# Fitting a helical minibinder to a low molecular weight phosphatase

This site on a low molecular weight phosphatase family protein poses a problem of mixed chemistry. Exposed aliphatic and aromatic side chains lie among aspartates and stretches of loop backbone, so a binder has to cover greasy surface without stripping water from polar groups that then have no partner.

Target sequence: MKKKINVLFVCIANSCRSQMAEALFNELASNYAVDATAASAGTVPADDVNPSALKVLKELNIDHHSDPKILSDEMMSEADVIISMGCMASDFCPVTFIPKTQDWRINDPVSHPIEKFREVRDVIKEKVDILLQELSKSEK

Starting minibinder, 70 residues: NKTRLERLAERKYREFRRVARRILPPELLRRALKLFLAGAEFAVRKGNEKRLREVVDLHMAMVAYYAAAQ

Computed backbone of the complex, before any changes:
Amino acid sequence: MKKKINVLFVCIANSCRSQMAEALFNELASNYAVDATAASAGTVPADDVNPSALKVLKELNIDHHSDPKILSDEMMSEADVIISMGCMASDFCPVTFIPKTQDWRINDPVSHPIEKFREVRDVIKEKVDILLQELSKSEK
Amino acid sequence: NKTRLERLAERKYREFRRVARRILPPELLRRALKLFLAGAEFAVRKGNEKRLREVVDLHMAMVAYYAAAQ
């Protein structure tokens, strides 16, 4: 039985890195021969998505509409792939102890100029493309 | 005076600490407790008991995953 591949991006606040990853993944997935979708969550979610994150996504013509949300057992259970944005080395990161996880170690652009958000966005986009390529191969 | 939700969060923190202390090594325990408190504070700030219970369930699940991976 083939099923839709569920990818889960996690960070603490779910306001920047994991939101950008979700948005980029879902936008780029149509470029690949794979039925996959992404969601994101945080362990201590912020009130809102970071405005700079939305701005740099909009520069790529991506209109992202999502709210920060708390990570749940259901989300972790349903995910086929879980990706941490980079909380493994310095914090008790919920996904570092879960099978089927990867750690991308993406720098946190919060409190930096918009240029840092663009840099982080582009790093995430590259990793998303690689992930989608891998998922497309596994689907065959 | 502490609210009902603040008292609940404190009780859940103590319960979590008791379980986690048996399972996590000291460095991870310290980090887990800090993260738990941050999540509990967020739930209390929102006045949201359901959110608090979700924080508790998440952290208990993370400790269980750690134990299974050992």

All the structures here are predicted, and every change in binding is a computational model's judgment of them, with nothing measured.

At the start, the binder works mainly through helices 2 and 3. On helix 2, L35 lies against target T43 and V44, while R45 and K46 form salt bridges with target D47. On helix 3, L58 meets target T43, L71 and M76, and Y65 and Y66 reach target F97. Each mutant is built on and compared with the baseline, meaning the best design so far. Mutations are always in the binder, and target residues are labelled as such.

## The contacts at target I70 and the A89 to F92 loop

R51M ranks worse than the baseline. R51, on helix 3, rests against target I70, which is reasonable chemistry because arginine has a hydrocarbon stem beneath its charged tip. Methionine keeps a long, flexible chain and drops the charge, but the model cannot place this mutant reliably, so there are no new contacts to compare.

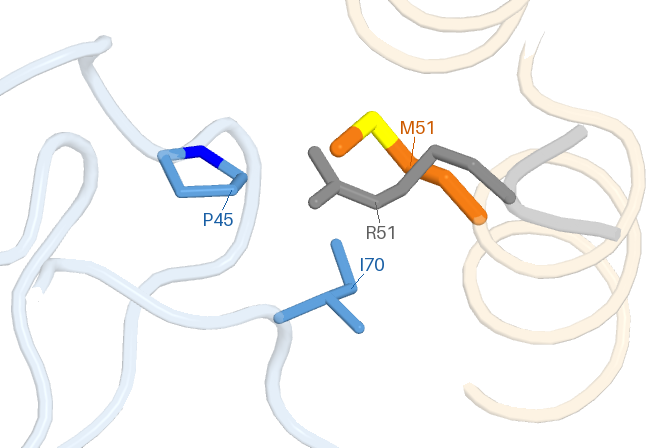
R51M near target P45 and I70, with the old side chain in gray, the new one in orange and target residues in blue. These views use one predicted model apiece and draw its polar contacts as dashes; only those that persist from model to model count as bonds in the text.

With R31I, predicted affinity decreases. R31, on helix 2, hydrogen bonds to the backbone of target A89 and lies along target S90, D91 and F92. Isoleucine is shorter and its side chain cannot donate a hydrogen bond. That may account for the loss, although the mutant's position on the target is uncertain.

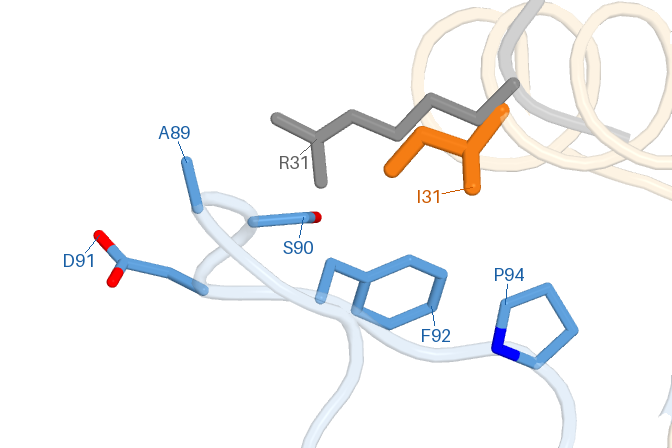
R31I beside target A89, S90, D91 and F92.

R51L weakens the modelled interaction. Leucine would seem a natural partner for target I70, yet it gives no trustworthy bound arrangement. Together with methionine, this suggests that hydrophobic character alone does not replace the arginine.

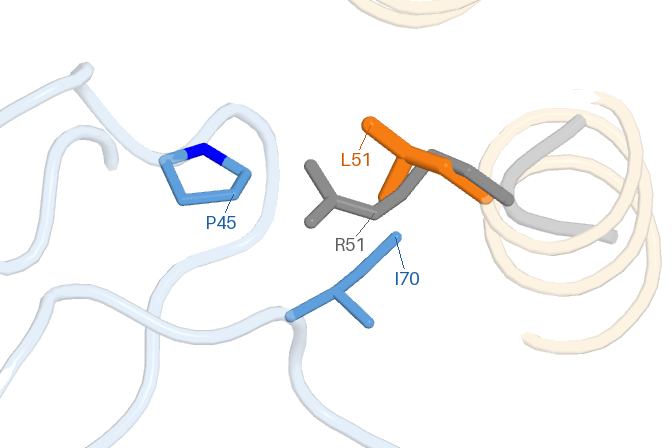
R51L laid onto the earlier design's pose, with target P45 and I70.

The R51W mutant ranks worse. Tryptophan offers target I70 a broad, rigid ring in place of a flexible charged chain. The complex is too uncertain to say whether the bulk or the missing charge is responsible.

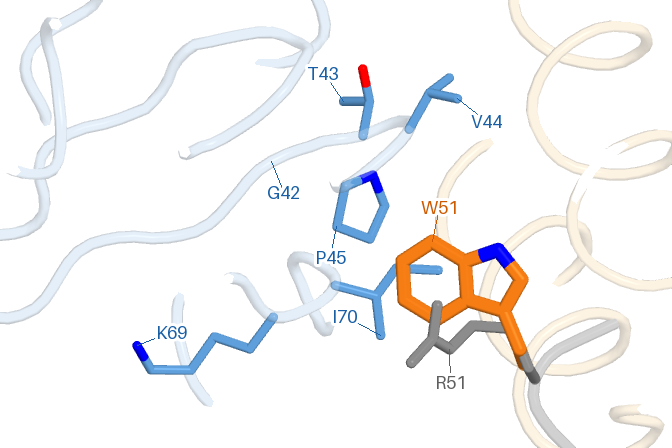
R51W laid onto the earlier design's pose, among target T43, V44, P45, K69 and I70.

## Along helix 3: positions 65 and 51

Y65V lowers predicted affinity. Y65, near the C-terminal end of helix 3, leans on target F97 and I98. Valine has much less reach, and its beta branch is a poorer fit for a helix. Either could matter, but no dependable pose emerges to distinguish them.

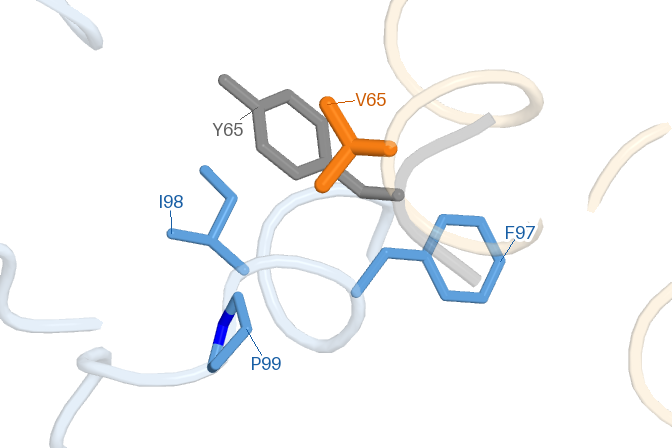
Y65V next to target F97, I98 and P99.

Y65R ranks better and becomes the baseline. Where tyrosine met target F97 and I98, arginine forms a salt bridge with target D73, hydrogen bonds to that residue's backbone and lies against target M76. The likely advantage is that one side chain serves both kinds of surface, with its tip on the acid and its stem on the methionine.

The surrounding interface adjusts too. Binder M62 picks up target F97 and binder A69 reaches target P99. On helix 2, R31 leaves target D91, A32 leaves target F92 and A38 leaves target V44.

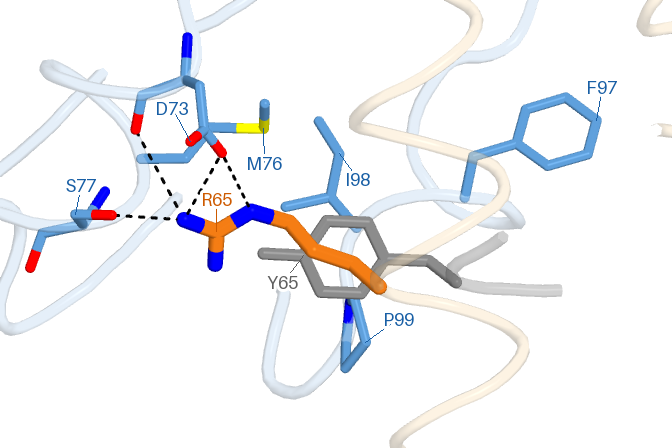
Y65R with target D73, M76, F97 and I98.

On this new baseline, R51I ranks far worse. The arginine here only grazes target P45 and I70, yet replacing it leaves the model unsure how the binder sits. Such light contact does not explain so large a loss. Beta branching and the lost charge are both possible contributors.

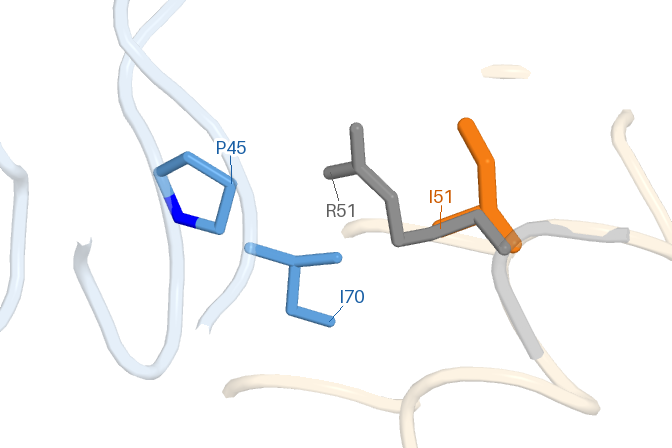
R51I beside target P45 and I70.

## The face of helix 2

A32S strengthens the modelled interaction and is carried forward with Y65R. In the baseline, A32 sits against target F97, whereas serine just brushes target F92 and P94. No hydrogen bond to the target appears, so the contacts give no clear reason for the gain.

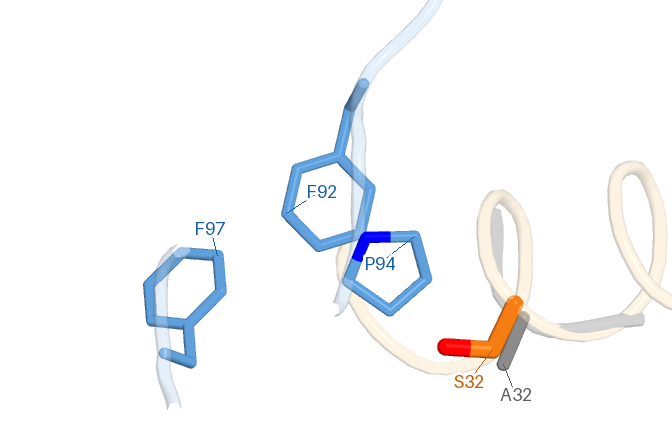
A32S near target F92, P94 and F97.

Predicted affinity drops sharply with L35T. Leucine spans target T43 and P94, which lie in separate segments of the chain. The shorter, more polar threonine makes only glancing contact with target V44, D91 and F92. Elsewhere, binder K34 loses a salt bridge to target D91, binder R51 comes off target I70 and binder M62 comes off target M76. Binder L24 and S32 settle onto target F92, and binder R31 onto target D91, but this apparent shift toward that loop does not compensate.

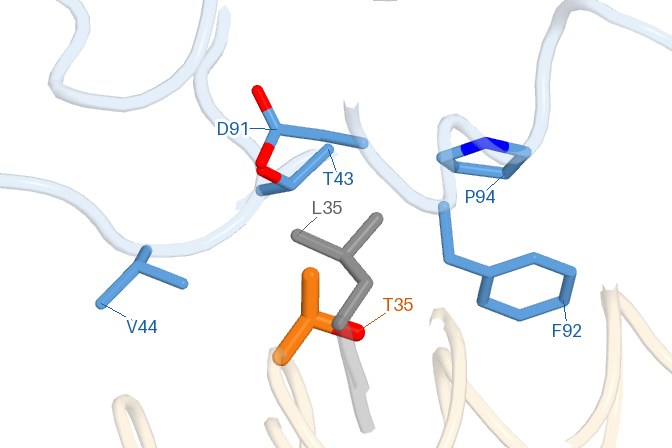
L35T among target T43, V44, D91, F92 and P94.

L35F also ranks far worse. Phenylalanine is amply hydrophobic, but it contacts target I12 and F92 instead of target T43 and P94. Binder V55 gains target I70 and binder R65 gains a hydrogen bond to target S77, without rescuing the result. Position 35 appears to need leucine's size and shape as well as its greasiness.

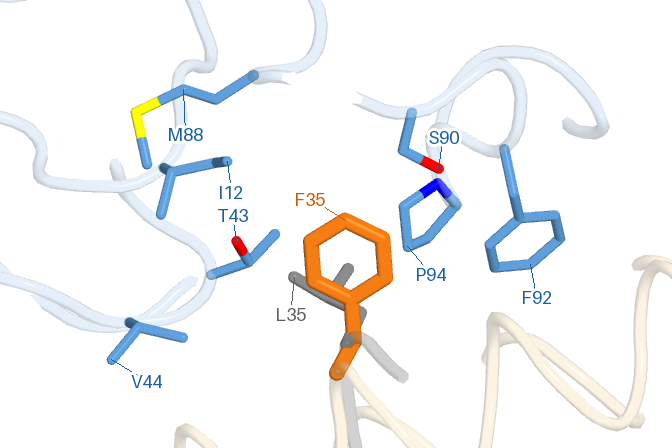
L35F with target I12, T43, F92 and P94.

F42K increases predicted affinity, so it joins A32S and Y65R in the baseline. The phenylalanine ring hardly reaches target P45, while lysine donates a hydrogen bond to that residue's backbone. A large hydrophobe that buries little probably contributes little, and a flexible amine suits an exposed loop carbonyl. Target D47 is nearby, but this lysine shows no salt bridge to it.

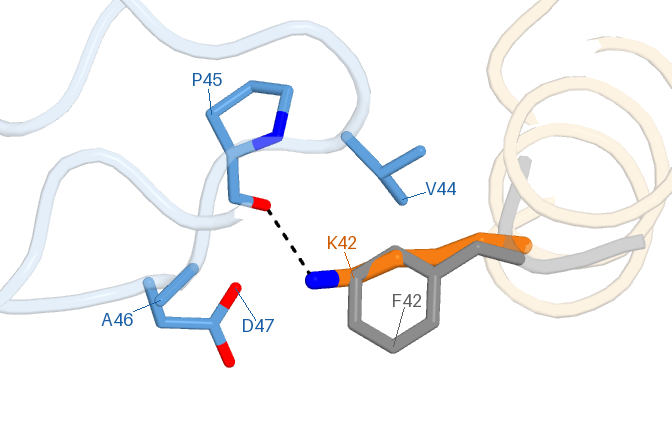
F42K along target V44, P45, A46 and D47.

## The hydrophobic middle and its polar flanks

With R51K, the modelled interaction gets weaker. Lysine keeps the positive charge but holds no consistent contact with the target, where arginine rested on target I70. Binder L35 also loses target P94, and binder M62 loses target I98. Charge alone therefore seems insufficient at position 51, and arginine's extra length or flat guanidinium group may matter.

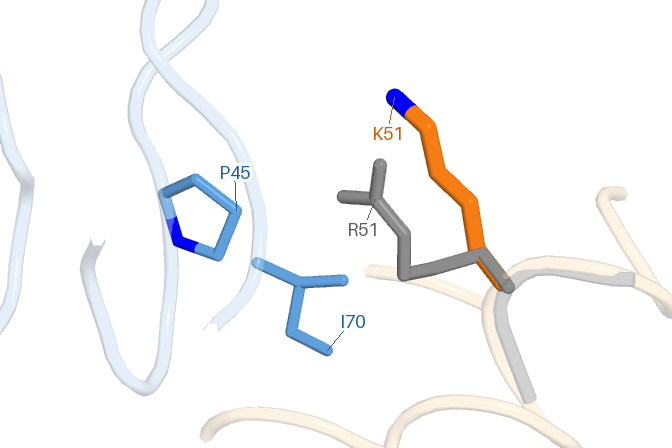
R51K near target P45 and I70.

L58Y ranks far below the baseline. L58, in the middle of helix 3, nestles against target T43 and L71. Tyrosine brings a larger ring and a hydroxyl that needs a partner. Crowding is a plausible cause, though the model finds no reliable placement in which to check it.

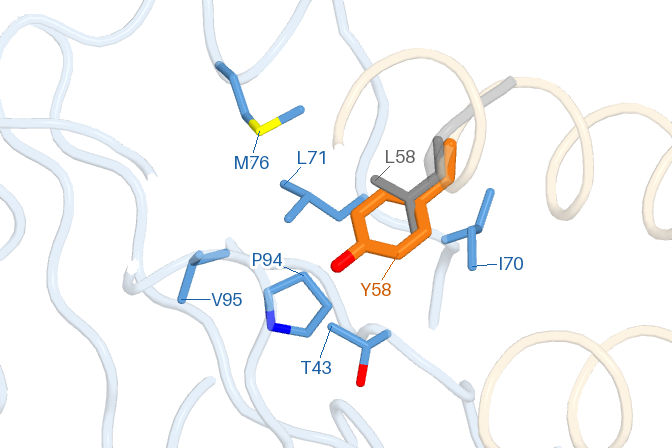
L58Y surrounded by target T43, I70, L71, M76 and P94.

L58V causes a large decrease in predicted affinity. Valine still touches target L71 and adds target S72, but it no longer reaches target T43, and binder L35 loses that threonine as well. With both a larger and a smaller side chain faring badly, position 58 looks like a close steric fit for leucine.

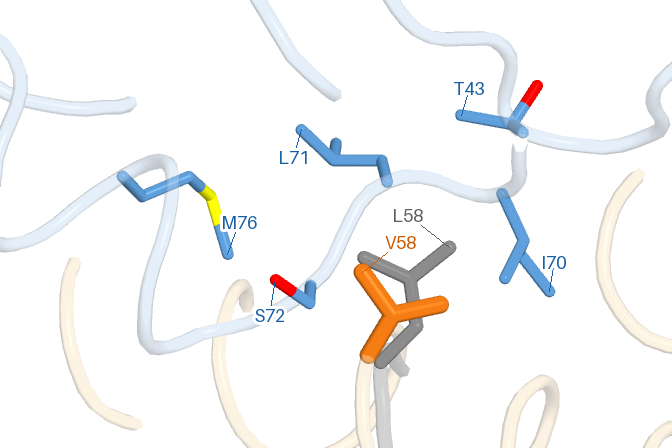
L58V with target T43, L71, S72 and M76.

R65Y, which restores the starting residue, makes the modelled interaction much weaker. Tyrosine keeps the baseline's contacts with target M76 and I98 and even hydrogen bonds to target D73, but the salt bridge and backbone hydrogen bond are gone. Binder M62 separates from target M76 and I98, and binder A69 from target P99. A new salt bridge between binder K42 and target D47 does not make up the difference. A neutral donor appears to be a poor substitute for a cation here.

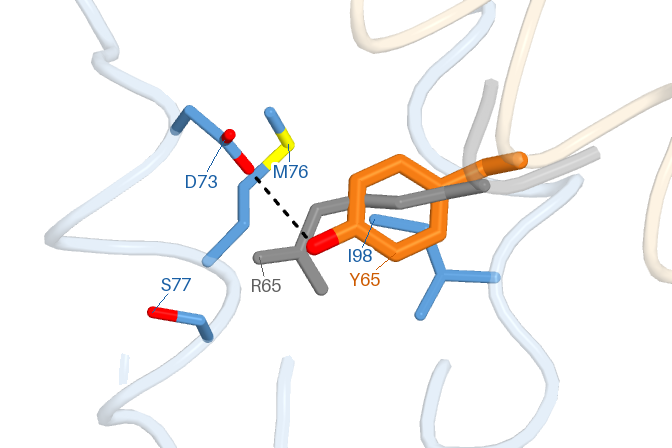
R65Y facing target D73, M76, S77 and I98.

The L35S mutant ranks far worse. In this baseline, leucine covers target T43, V44 and P94, while the small, polar serine contacts only target F92. Binder S32, H59 and M62 also gather on that phenylalanine, as M62 loses target I98 and A69 loses target P99. Threonine, phenylalanine and serine all give up target T43 and P94, which supports the idea that bridging them is leucine's job.

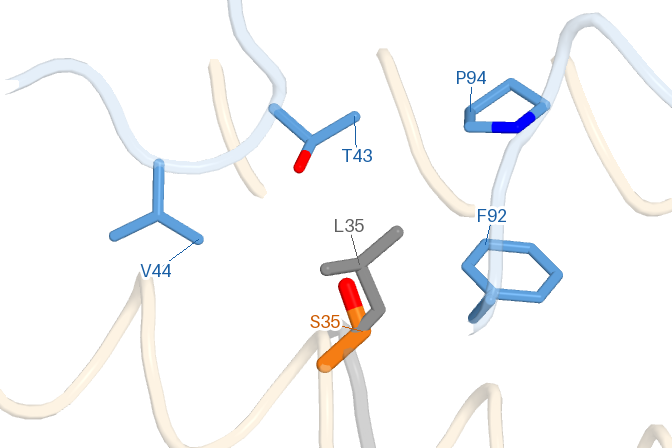
L35S among target T43, V44, F92 and P94.

Predicted affinity decreases with R51V. Arginine's contact with target I70 disappears, and valine finds no lasting partner on the target. It is probably too short to cross the gap, though the longer replacements show that reach is not the whole explanation.

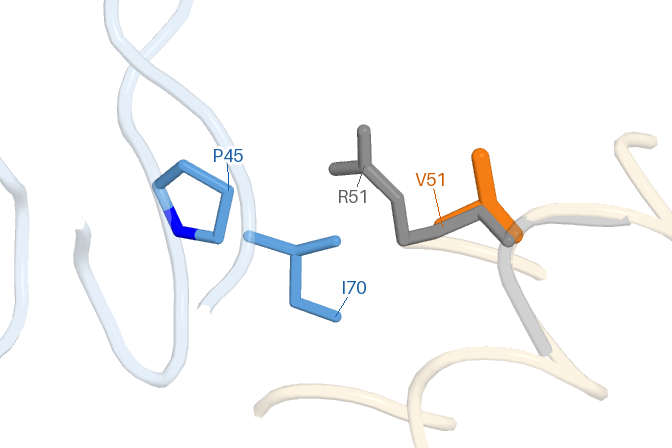
R51V next to target P45 and I70.

R65N greatly weakens the modelled interaction. Asparagine retains target I98 but loses target D73 and M76. As with tyrosine, binder M62 comes away from target M76 and I98, and binder A69 from target P99. The shared pattern suggests that arginine's hold on target D73 helps seat this whole end of helix 3.

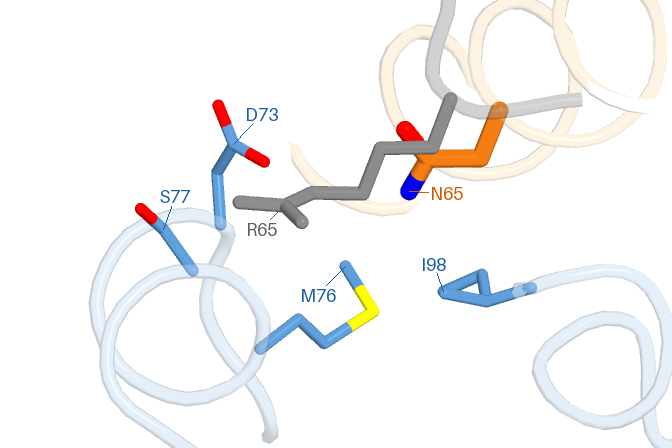
R65N with target D73, M76, S77 and I98.

R51Q ranks worse. Glutamine is polar, fairly long and comfortable in a helix, yet it keeps no stable target contact. Binder L58 takes up contact with target I70 without recovering the loss. Arginine outranks every replacement tried at position 51, for reasons its modest contact does not fully reveal.

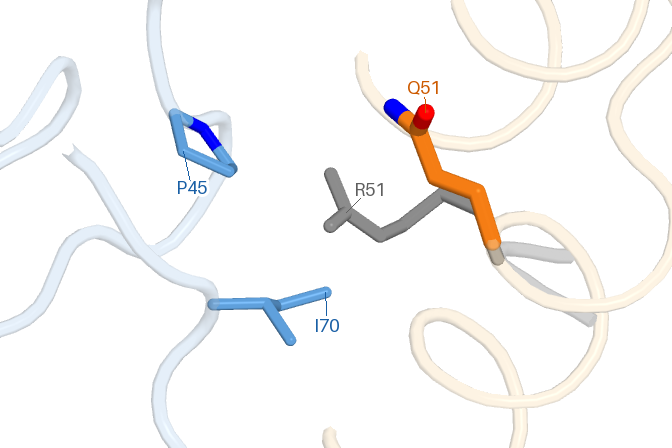
R51Q beside target P45 and I70.

## The interface as a whole

The best design overall carries A32S, F42K and Y65R. It ranks far better than the starting minibinder, and its interface is predicted with confidence.

Final sequence: NKTRLERLAERKYREFRRVARRILPPELLRRSLKLFLAGAEKAVRKGNEKRLREVVDLHMAMVARYAAAQ

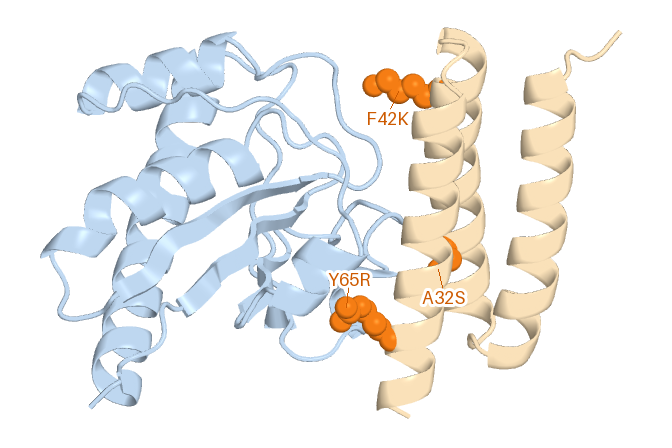
The whole final complex, with the target in pale blue, the binder in pale orange and the side chains that differ from the start as orange spheres.

In the middle of the interface, the predictions favor leucines: L35 across target T43, V44 and P94, and L58 against target T43 and L71. Binder L28, M62, Y66 and A69 extend the nonpolar cover over target M76 and the stretch from target P94 to P99, although no mutation tests their contributions.

Around that middle, they favor long cationic side chains. Arginine is preferred at 65, where it pairs with target D73 while covering target M76 and I98, and at 51 beside target I70, where even lysine falls short. Lysine at 42 suits the backbone of target P45, next to the untested salt bridge from binder K46 to target D47. At 32, serine is preferred to alanine, with no clear structural reason.

The predictions argue against swapping either central leucine for a smaller or aromatic residue, putting a neutral side chain at 65, replacing R51, or exchanging R31 for isoleucine. They also give no reward for extra contact with target F92 when it comes at the expense of target T43 and P94. What they favor for this target is a closely fitted aliphatic center, flanked by positive side chains long enough to reach its aspartates and exposed backbone.